Researcher: The target is the chemotaxis protein CheX from Breoghania, or possibly one domain of it: MLIINLPEHLDIEAASDLKATLTAEDGGDRAVCVNAQQVSRVGTACIQVLLSAGRSLSTEGRTFTINAPSPAFLAACADLGLVEELQRWSTD

The starting binder is a nanobody, numbered sequentially along its chain: QVQLVETGGGLVQPGGSLRLSCTASGFTISSYWMTWYRQAPGKQRELVAVILRGKGITNYTDSVRGRFTISRDNTKNMVYLQMNSLKPEDTAVYYCNVFGGNSWGQGTQVTVSS

Structure prediction before any mutation:
């Protein structure tokens, strides 16, 4: 299982780091678990990276989960119309 | 028909406590992420607390973390917000909802004033 702990501020630099980490998982077989409990500020780029990864892993039949999302993370996802997809990626 | 009824608001002094209740009907709360929002006069509605379905993992905005506790009773189909150490900045109408929901109750007024 790959565990990703999202930082407090999901800015452009965080999006680049996240994309590199998730791209390295292409074609692998590990489940990916993203912890979003500490997120207080969200840039759209990070959400797009997570959305792309979640769709890719789902196509491969691999597990992608987003755990404990903060109100800031939830609000950003709702603003982008991603309520249903976010809920599909949470097992809790 | 989906309905959400918030109760438990009132006037309280700074440092005081209140417990808000949300009675849900027309759906089963255990199937949804349940939320509390608040709206102060002249401000946008703000999501302040969430409880996820299943195991009931919770999260909060920084302004209320450590002071507010969201909880639920799935057998009564109710959601709660325990508010401790209240501040004047917590003055608002409080609403519960499903995450992403568009059906709003009347809310319950919380006023924190000396």
């Amino acid at each position: 299982m790959l565990i990703i702990n999202l930082p407090e501020h999901l800015d452009i630099e965080a999006a680049s780091d996240l994309k590199a980490t998730l791209t390295a998982e292409d074609g692998g077989d590990r489940a990916v678990c993203v912890n979003a409990q500490q997120v207080s500020r969200v840039g759209t780029a990070c959400i797009q990276v997570l959305l792309s990864a979640g769709r890719s892993l789902s196509t491969e039949g691999r597990t992608f989960t987003i755990n404990a999302p903060s109100p800031a993370f939830l609000a950003a996802c709702a603003d982008l119309g991603l309520v249903e997809e976010l809920q599909r990626w949470s097992t809790d | 028909q989906v309905q959400l009824v918030e109760t438990g608001g009132g006037l309280v002094q700074p440092g005081g406590s209140l417990r808000l209740s949300c009675t849900a009907s027309g759906f089963t709360i255990s199937s949804y992420w349940m939320t509390w929002y608040r709206q102060a006069p002249g401000k946008q509605r703000e999501l302040v607390a969430v409880i996820l379905r299943g195991k009931g993992i919770t999260n909060y905005t920084d302004s209320v973390r450590g002071r507010f506790t969201i909880s639920r009773d799935n057998t009564k189909n109710m959601v709660y917000l325990q508010m401790n150490s209240l501040k004047p900045e917590d003055t608002a109408v409080y609403y519960c909802n499903v995450f992403g929901g568009n059906s709003w109750g009347q809310g319950t007024q919380v006023t924190v004033s000396s």

Where do they meet?

Modeller: The nanobody covers a largely hydrophobic helical patch on the target, including P71, L74, A78, V83, L86 and Q87. Beside it lie target loops carrying Q37, A68 to S70, S90 and D92. All the structures and outcomes here are computed predictions of the interface, and none is measured. Each variant is compared with its parent, the best design up to that point.

Researcher: In the binder's CDR2, R53 hydrogen-bonds to target Q87, including its backbone. What does R53K do?

Modeller: It gives a poorer predicted binder. Lysine loses the bonds to Q87 and only grazes target D92. The positive charge is retained, so what matters is probably arginine's reach and its broad guanidinium group, which can donate several hydrogen bonds at once.

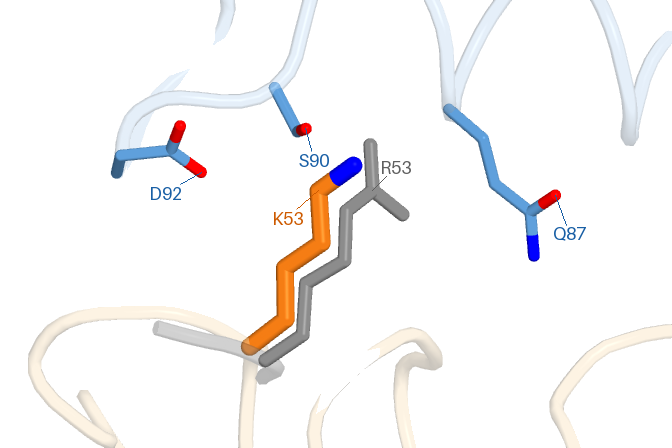
R53K near target Q87, S90 and D92, with the old side chain in gray, the new one in orange and target residues in blue. Each close-up shows one of several predicted models, with close polar atoms joined by dashes; only those that persist from model to model count as bonds in the text.

Researcher: W33, in CDR1, rests against target P69, L74, L86, Q87 and S90. How does W33F fare?

Modeller: It is predicted to be tolerated, with no real change, so the parent keeps tryptophan. Phenylalanine holds L74, Q87 and S90 but gives up P69 and L86. Binder L52 picks up P69 and R53 leans on Q87, which may compensate for the smaller ring.

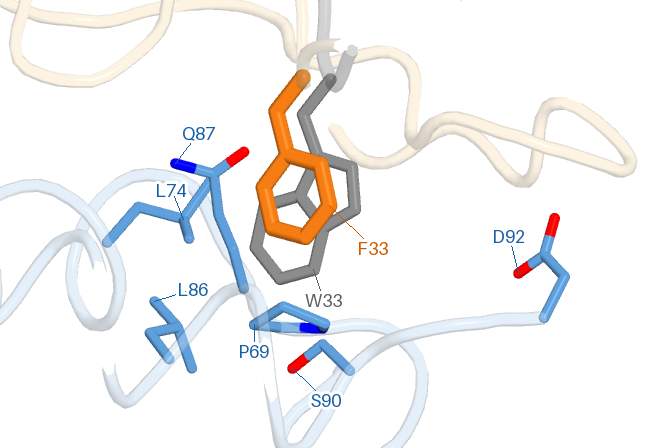
W33F with target P69, L74, L86, Q87, S90 and D92.

Researcher: G100, in CDR3, just brushes target V83. What about G100T?

Modeller: The variant is far less likely to bind, by the model, and has no reliable placement on the target. There may be no room for a branched side chain, or the loop may need glycine's backbone freedom.

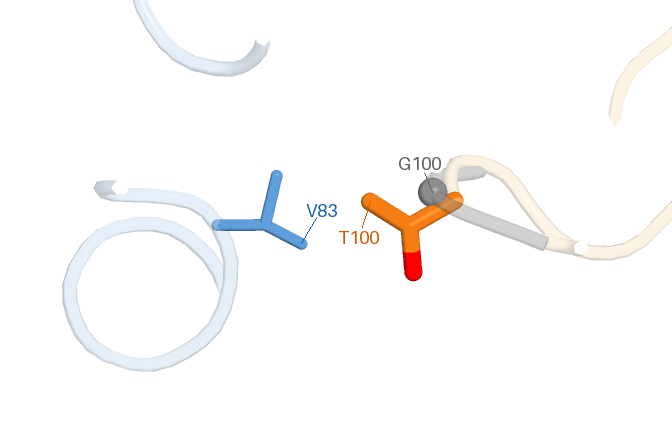
G100T beside target V83.

Researcher: N59, in CDR2, hydrogen-bonds to the backbone of target Q37 and A68 and lies against P69, S70 and P71. What happens with N59Y?

Modeller: That replacement is predicted to be severely damaging. The model cannot settle on a complex. Asparagine's compact amide suits exposed backbone, and a bulky ring probably cannot make the same bonds in that space.

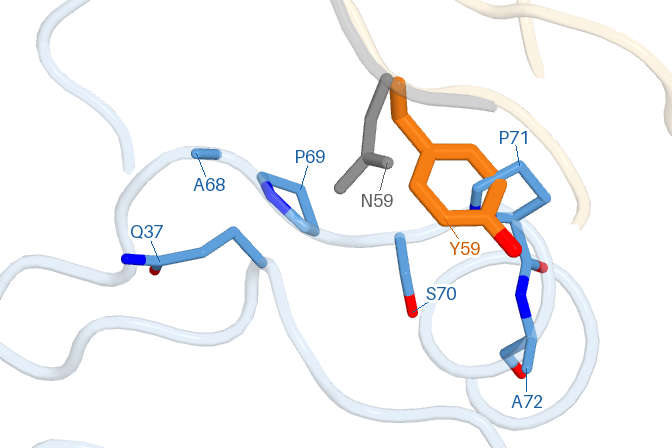
N59Y laid onto the earlier design's pose, with target Q37 and A68 to A72.

Researcher: Back at G100, with its faint contact to target V83, what does G100V give?

Modeller: The modelled interaction gets much weaker. Valine only skims target E84. Binder W33 gains V83 and a backbone bond to Q87, and L47 reaches L74, but I57 leaves A68, and N59 loses Q37 and S70. The binder seems to shift to accommodate the branch, at CDR2's expense.

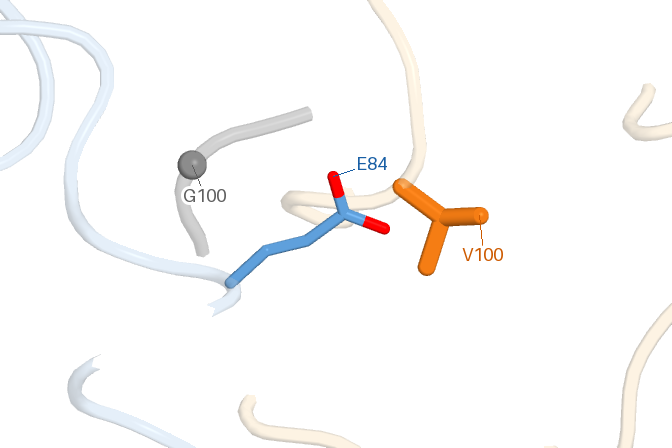
G100V near target E84, with the old binder laid onto the new pose.

Researcher: F99, in CDR3, sits against target L74, A78, V83 and L86. And F99G?

Modeller: It is far inferior by the score, and no dependable binding position emerges. Removing the ring presumably leaves that hydrophobic patch uncovered.

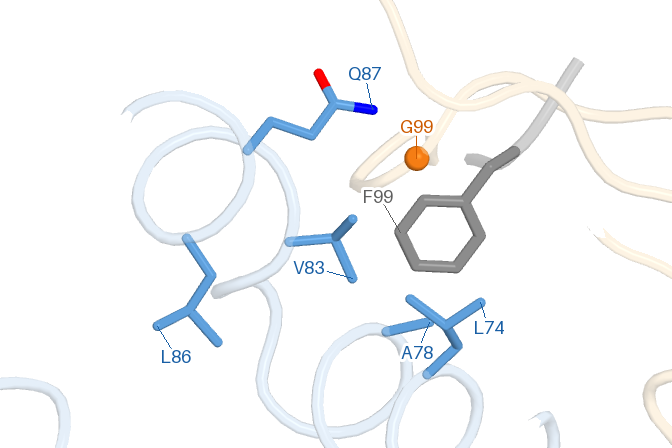
F99G with target L74, A78, V83, L86 and Q87.

Researcher: What if R53, with its bonds to target Q87, is replaced in R53T?

Modeller: The result is a much poorer predicted binder, whose placement is uncertain. Threonine can hydrogen-bond, but it is probably too short to reach Q87. It also lacks the charge that lysine kept, which may contribute to the larger loss.

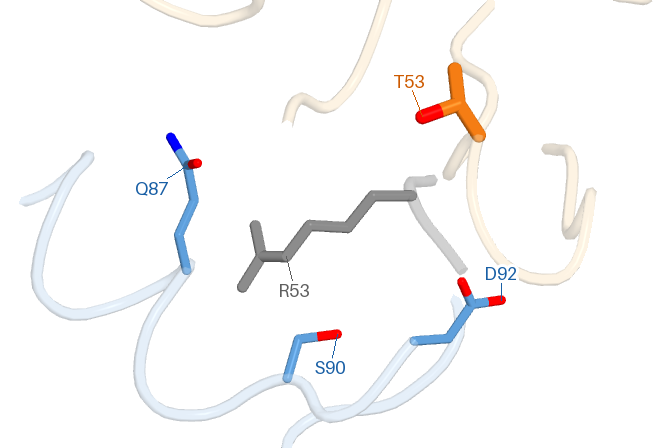
R53T laid onto the earlier design's pose, with target Q87, S90 and D92.

Researcher: G56, in CDR2, bonds through its backbone to target D92. How does G56Y compare?

Modeller: The modelled interaction gets weaker. Tyrosine finds no lasting partner on the target. Binder W33 and the R53 backbone now bond to D92, and F99 touches Q87, while I57 loses A68. Replacing glycine may reshape the turn without the ring contributing anything in return.

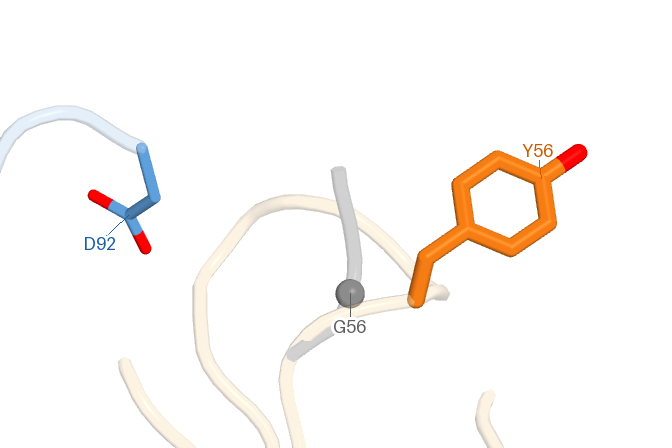
G56Y near target D92.

Researcher: F99 covers target L74, A78, V83 and L86. What is the prediction for F99Y?

Modeller: It is predicted to be advantageous, and this variant becomes the parent. Tyrosine keeps those contacts, adds target Q87 and hydrogen-bonds to the backbone of L74. Binder L47 also reaches L74. The likely benefit is that the ring still covers the hydrophobic patch while its hydroxyl finds a polar partner.

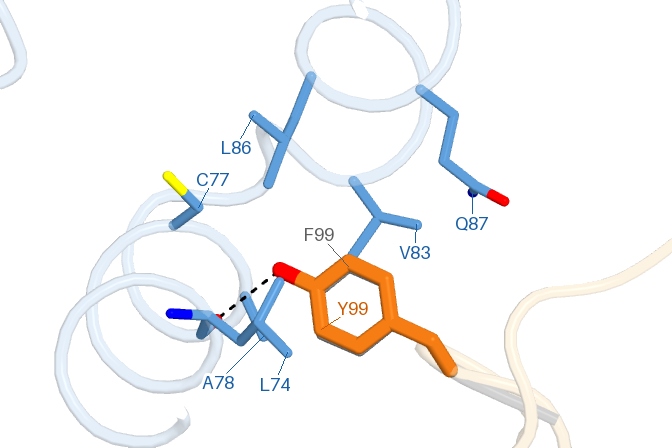
F99Y with target L74, C77, A78, V83, L86 and Q87.

Researcher: In this parent, N59 still bonds to the backbone of target Q37 and A68. What does N59F do?

Modeller: By the model, it is much less likely to bind, and no convincing complex forms. Phenylalanine has nothing on its side chain to bond with that backbone. As tyrosine fares similarly, ring bulk is a plausible shared problem.

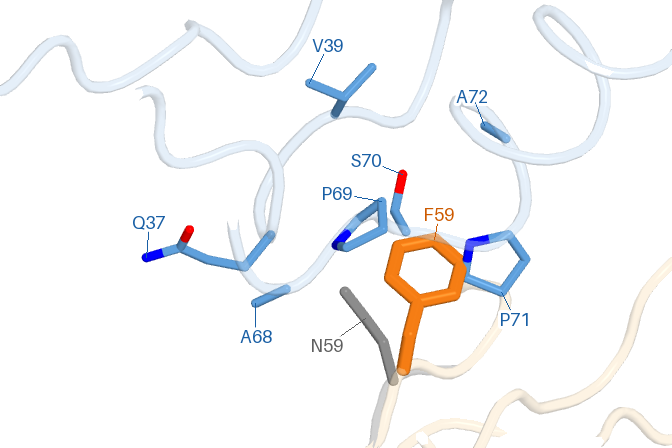
N59F laid onto the earlier design's pose, with target Q37, V39 and A68 to A72.

Researcher: W33 spans target P69, L74, L86, Q87 and S90. How about W33T?

Modeller: The modelled interaction weakens sharply. Threonine retains only a glancing contact with Q87. Since phenylalanine is tolerated, the position appears to need a broad, flat side chain to fill the space between these target residues.

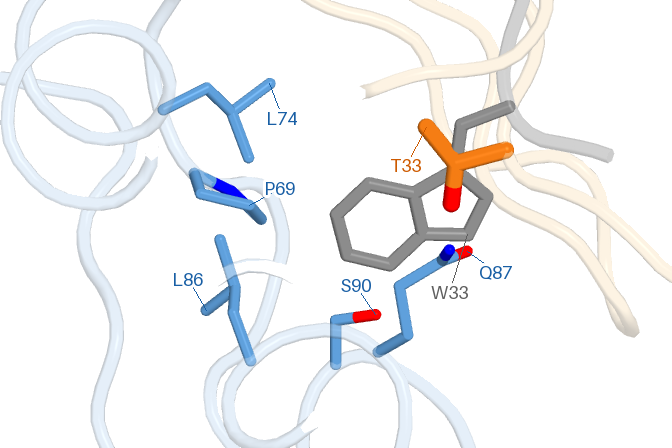
W33T with target P69, L74, L86, Q87 and S90.

Researcher: And N59R, where asparagine bonds to the target backbone and lies along P69 to P71?

Modeller: That one is far inferior by the score, with no trustworthy docked arrangement. Arginine has hydrogen-bond donors to spare, but is probably too long to place them where the short amide sits.

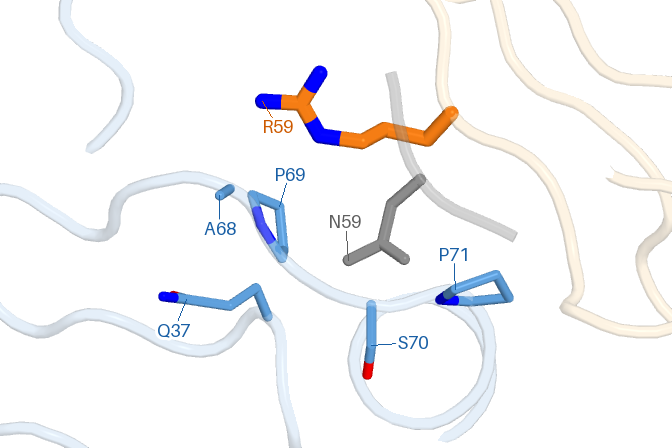
N59R with target Q37 and A68 to P71.

Researcher: Y99 bonds to the backbone of target L74 and touches L74, A78, V83, L86 and Q87. What follows from Y99K?

Modeller: A much poorer predicted binder follows, and the model cannot place it with confidence. Lysine's flexible chain is likely a poor substitute for a flat ring, and it would bring a charge onto a hydrophobic surface.

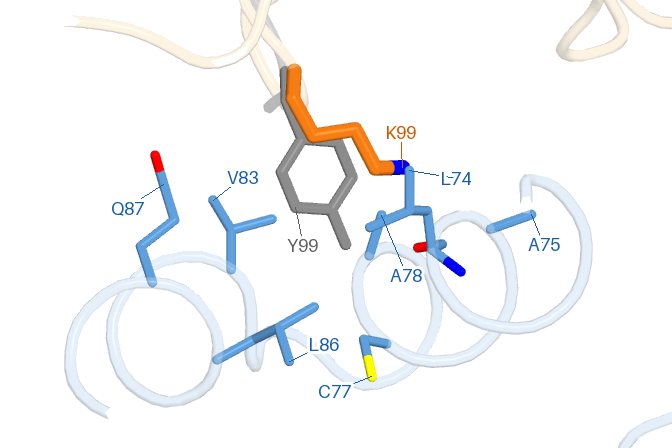
Y99K laid onto the earlier design's pose, with target L74, A75, C77, A78, V83, L86 and Q87.

Researcher: With the same tyrosine contacts at stake, what about Y99V?

Modeller: It is predicted to be very damaging, leaving the binding position unresolved. Valine is hydrophobic, but probably too short to span target L74 to L86, and its side chain cannot hydrogen-bond.

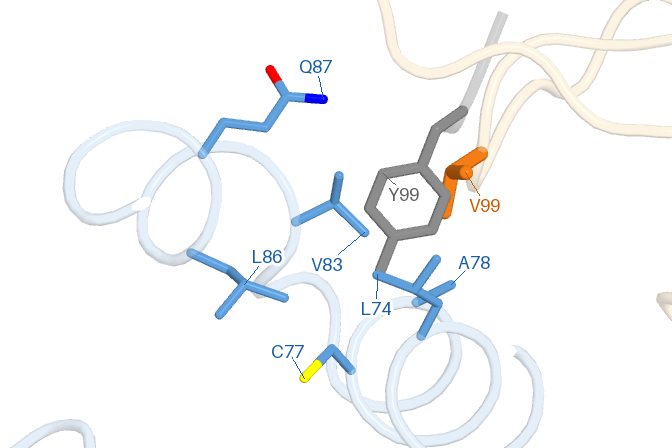
Y99V with target L74, C77, A78, V83, L86 and Q87.

Researcher: I57, in CDR2, now rests only on target A68. What does I57T change?

Modeller: The variant is superior by the score and becomes the parent, carrying both Y99 and T57. Threonine keeps A68 and adds a hydrogen bond to target D92, although binder Y99 loses its touch on Q87. Threonine branches like isoleucine, so it plausibly preserves the fit while offering the aspartate a hydroxyl.

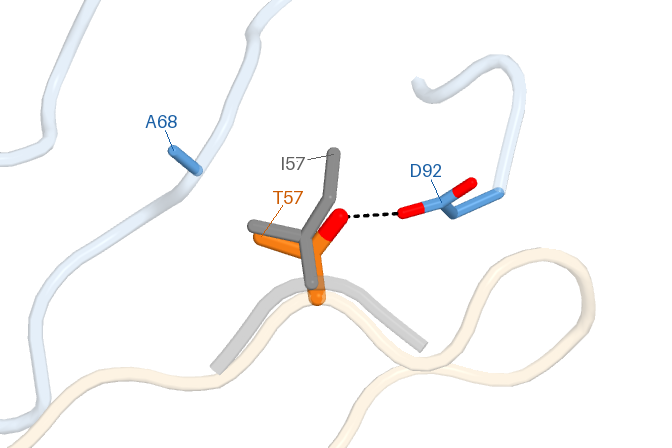
I57T with target A68 and D92.

Researcher: Y99 now bonds to the backbone of both target L74 and A78, and still covers V83 and L86. How does Y99E do?

Modeller: It is far less likely to bind, by the model, which finds no reliable way to seat it. Glutamate would bury a negative charge among hydrophobic residues, and it cannot donate a bond to backbone carbonyls. Either could contribute, along with the loss of the ring.

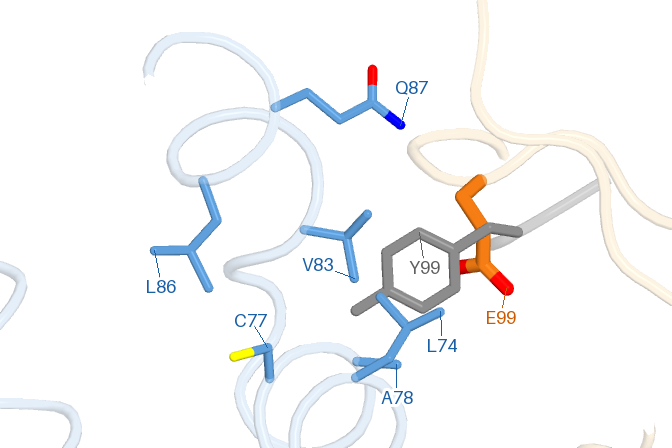
Y99E with target L74, C77, A78, V83, L86 and Q87.

Researcher: T57 touches target A68 and bonds to D92. What is the effect of T57P?

Modeller: The modelled interaction becomes far weaker. Proline touches D92 without bonding to it and leaves A68. Binder L52 also loses D92, and R53 loses a bond to Q87. Proline has neither a hydroxyl nor a backbone NH, and its rigidity may distort CDR2.

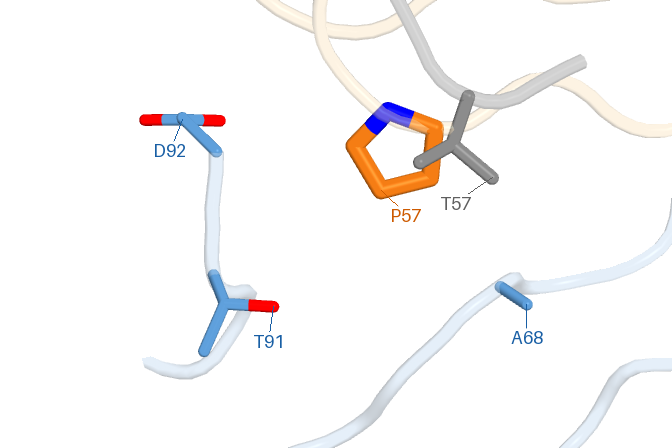
T57P with target A68, T91 and D92.

Researcher: W33 still contacts target P69, L74, L86, Q87 and S90. What about W33Y?

Modeller: This variant is inferior by the score. Tyrosine keeps L74 and S90 and hydrogen-bonds to S90, but loses P69, L86 and Q87. Binder L47 also comes off L74, and T57 off A68. Phenylalanine is tolerated in an earlier parent, so the hydroxyl may be drawing the ring into a less useful position.

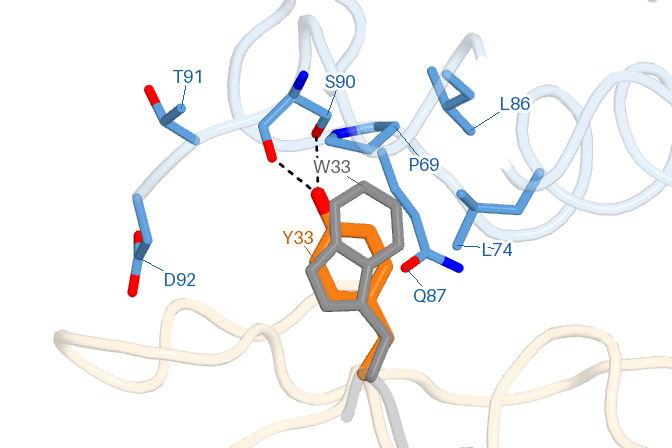
W33Y with target P69, L74, L86, Q87 and S90 to D92.

Researcher: N59 bonds to the backbone of target Q37 and A68 and touches P69 to P71. What does N59T give?

Modeller: It gives a far poorer predicted binder. Threonine touches A68 and P69 and bonds to the P69 backbone, but the original bonds disappear. Binder G56 regains its backbone bond to D92, while R53 loses a bond to Q87 and its packing against D92, and T57 leaves A68. Being small and polar seems insufficient without the amide's particular geometry.

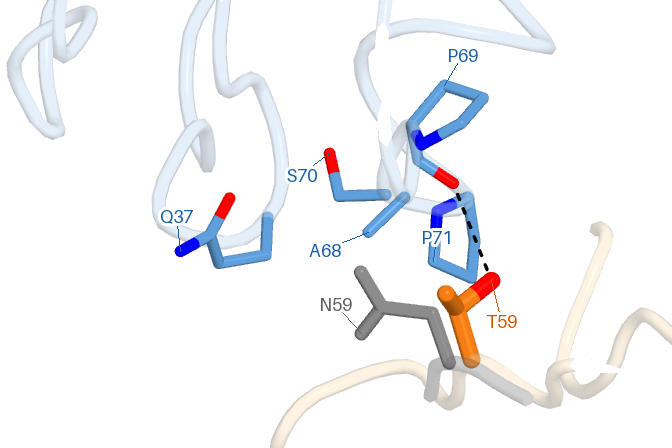
N59T with target Q37 and A68 to P71.

Researcher: Which design comes out best overall?

Modeller: The one carrying F99Y and I57T. It is a far better predicted binder than the start, with a confidently modelled interface, though whether it really binds is unknown. Its sequence is: QVQLVETGGGLVQPGGSLRLSCTASGFTISSYWMTWYRQAPGKQRELVAVILRGKGTTNYTDSVRGRFTISRDNTKNMVYLQMNSLKPEDTAVYYCNVYGGNSWGQGTQVTVSS

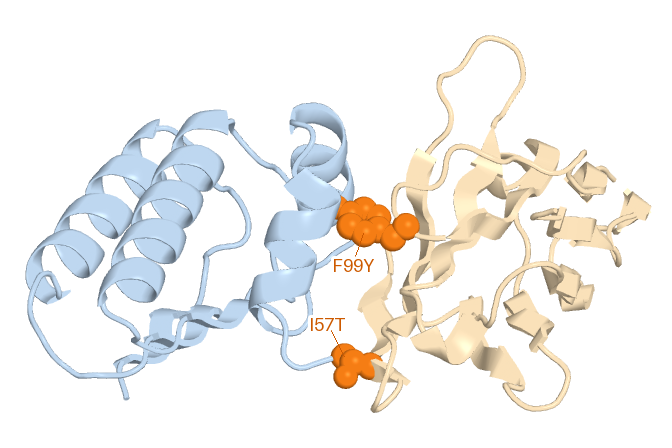
The final complex, with the target in pale blue, the binder in pale orange and the side chains that differ from the start as orange spheres.

Researcher: What does this target want from a binder?

Modeller: The predictions favor aromatic rings over the hydrophobic helical patch. Binder position 99 does best with tyrosine, which covers target L74, A78, V83 and L86 and also bonds to backbone. Position 33 suits tryptophan, with phenylalanine about equal where tried. Binder L47 and V50 add contacts to L74, though they are not varied.

Around that patch, the predictions favor precisely placed hydrogen bonds from CDR2: asparagine at 59 for the backbone of target Q37 and A68, arginine at 53 for Q87, and threonine at 57 for D92.

They argue against small or charged side chains at 99, threonine or tyrosine at 33, lysine or threonine at 53, proline at 57, and both larger residues and threonine at 59. The glycines at 56 and 100 are best kept, since every side chain tried there weakens the modelled interaction.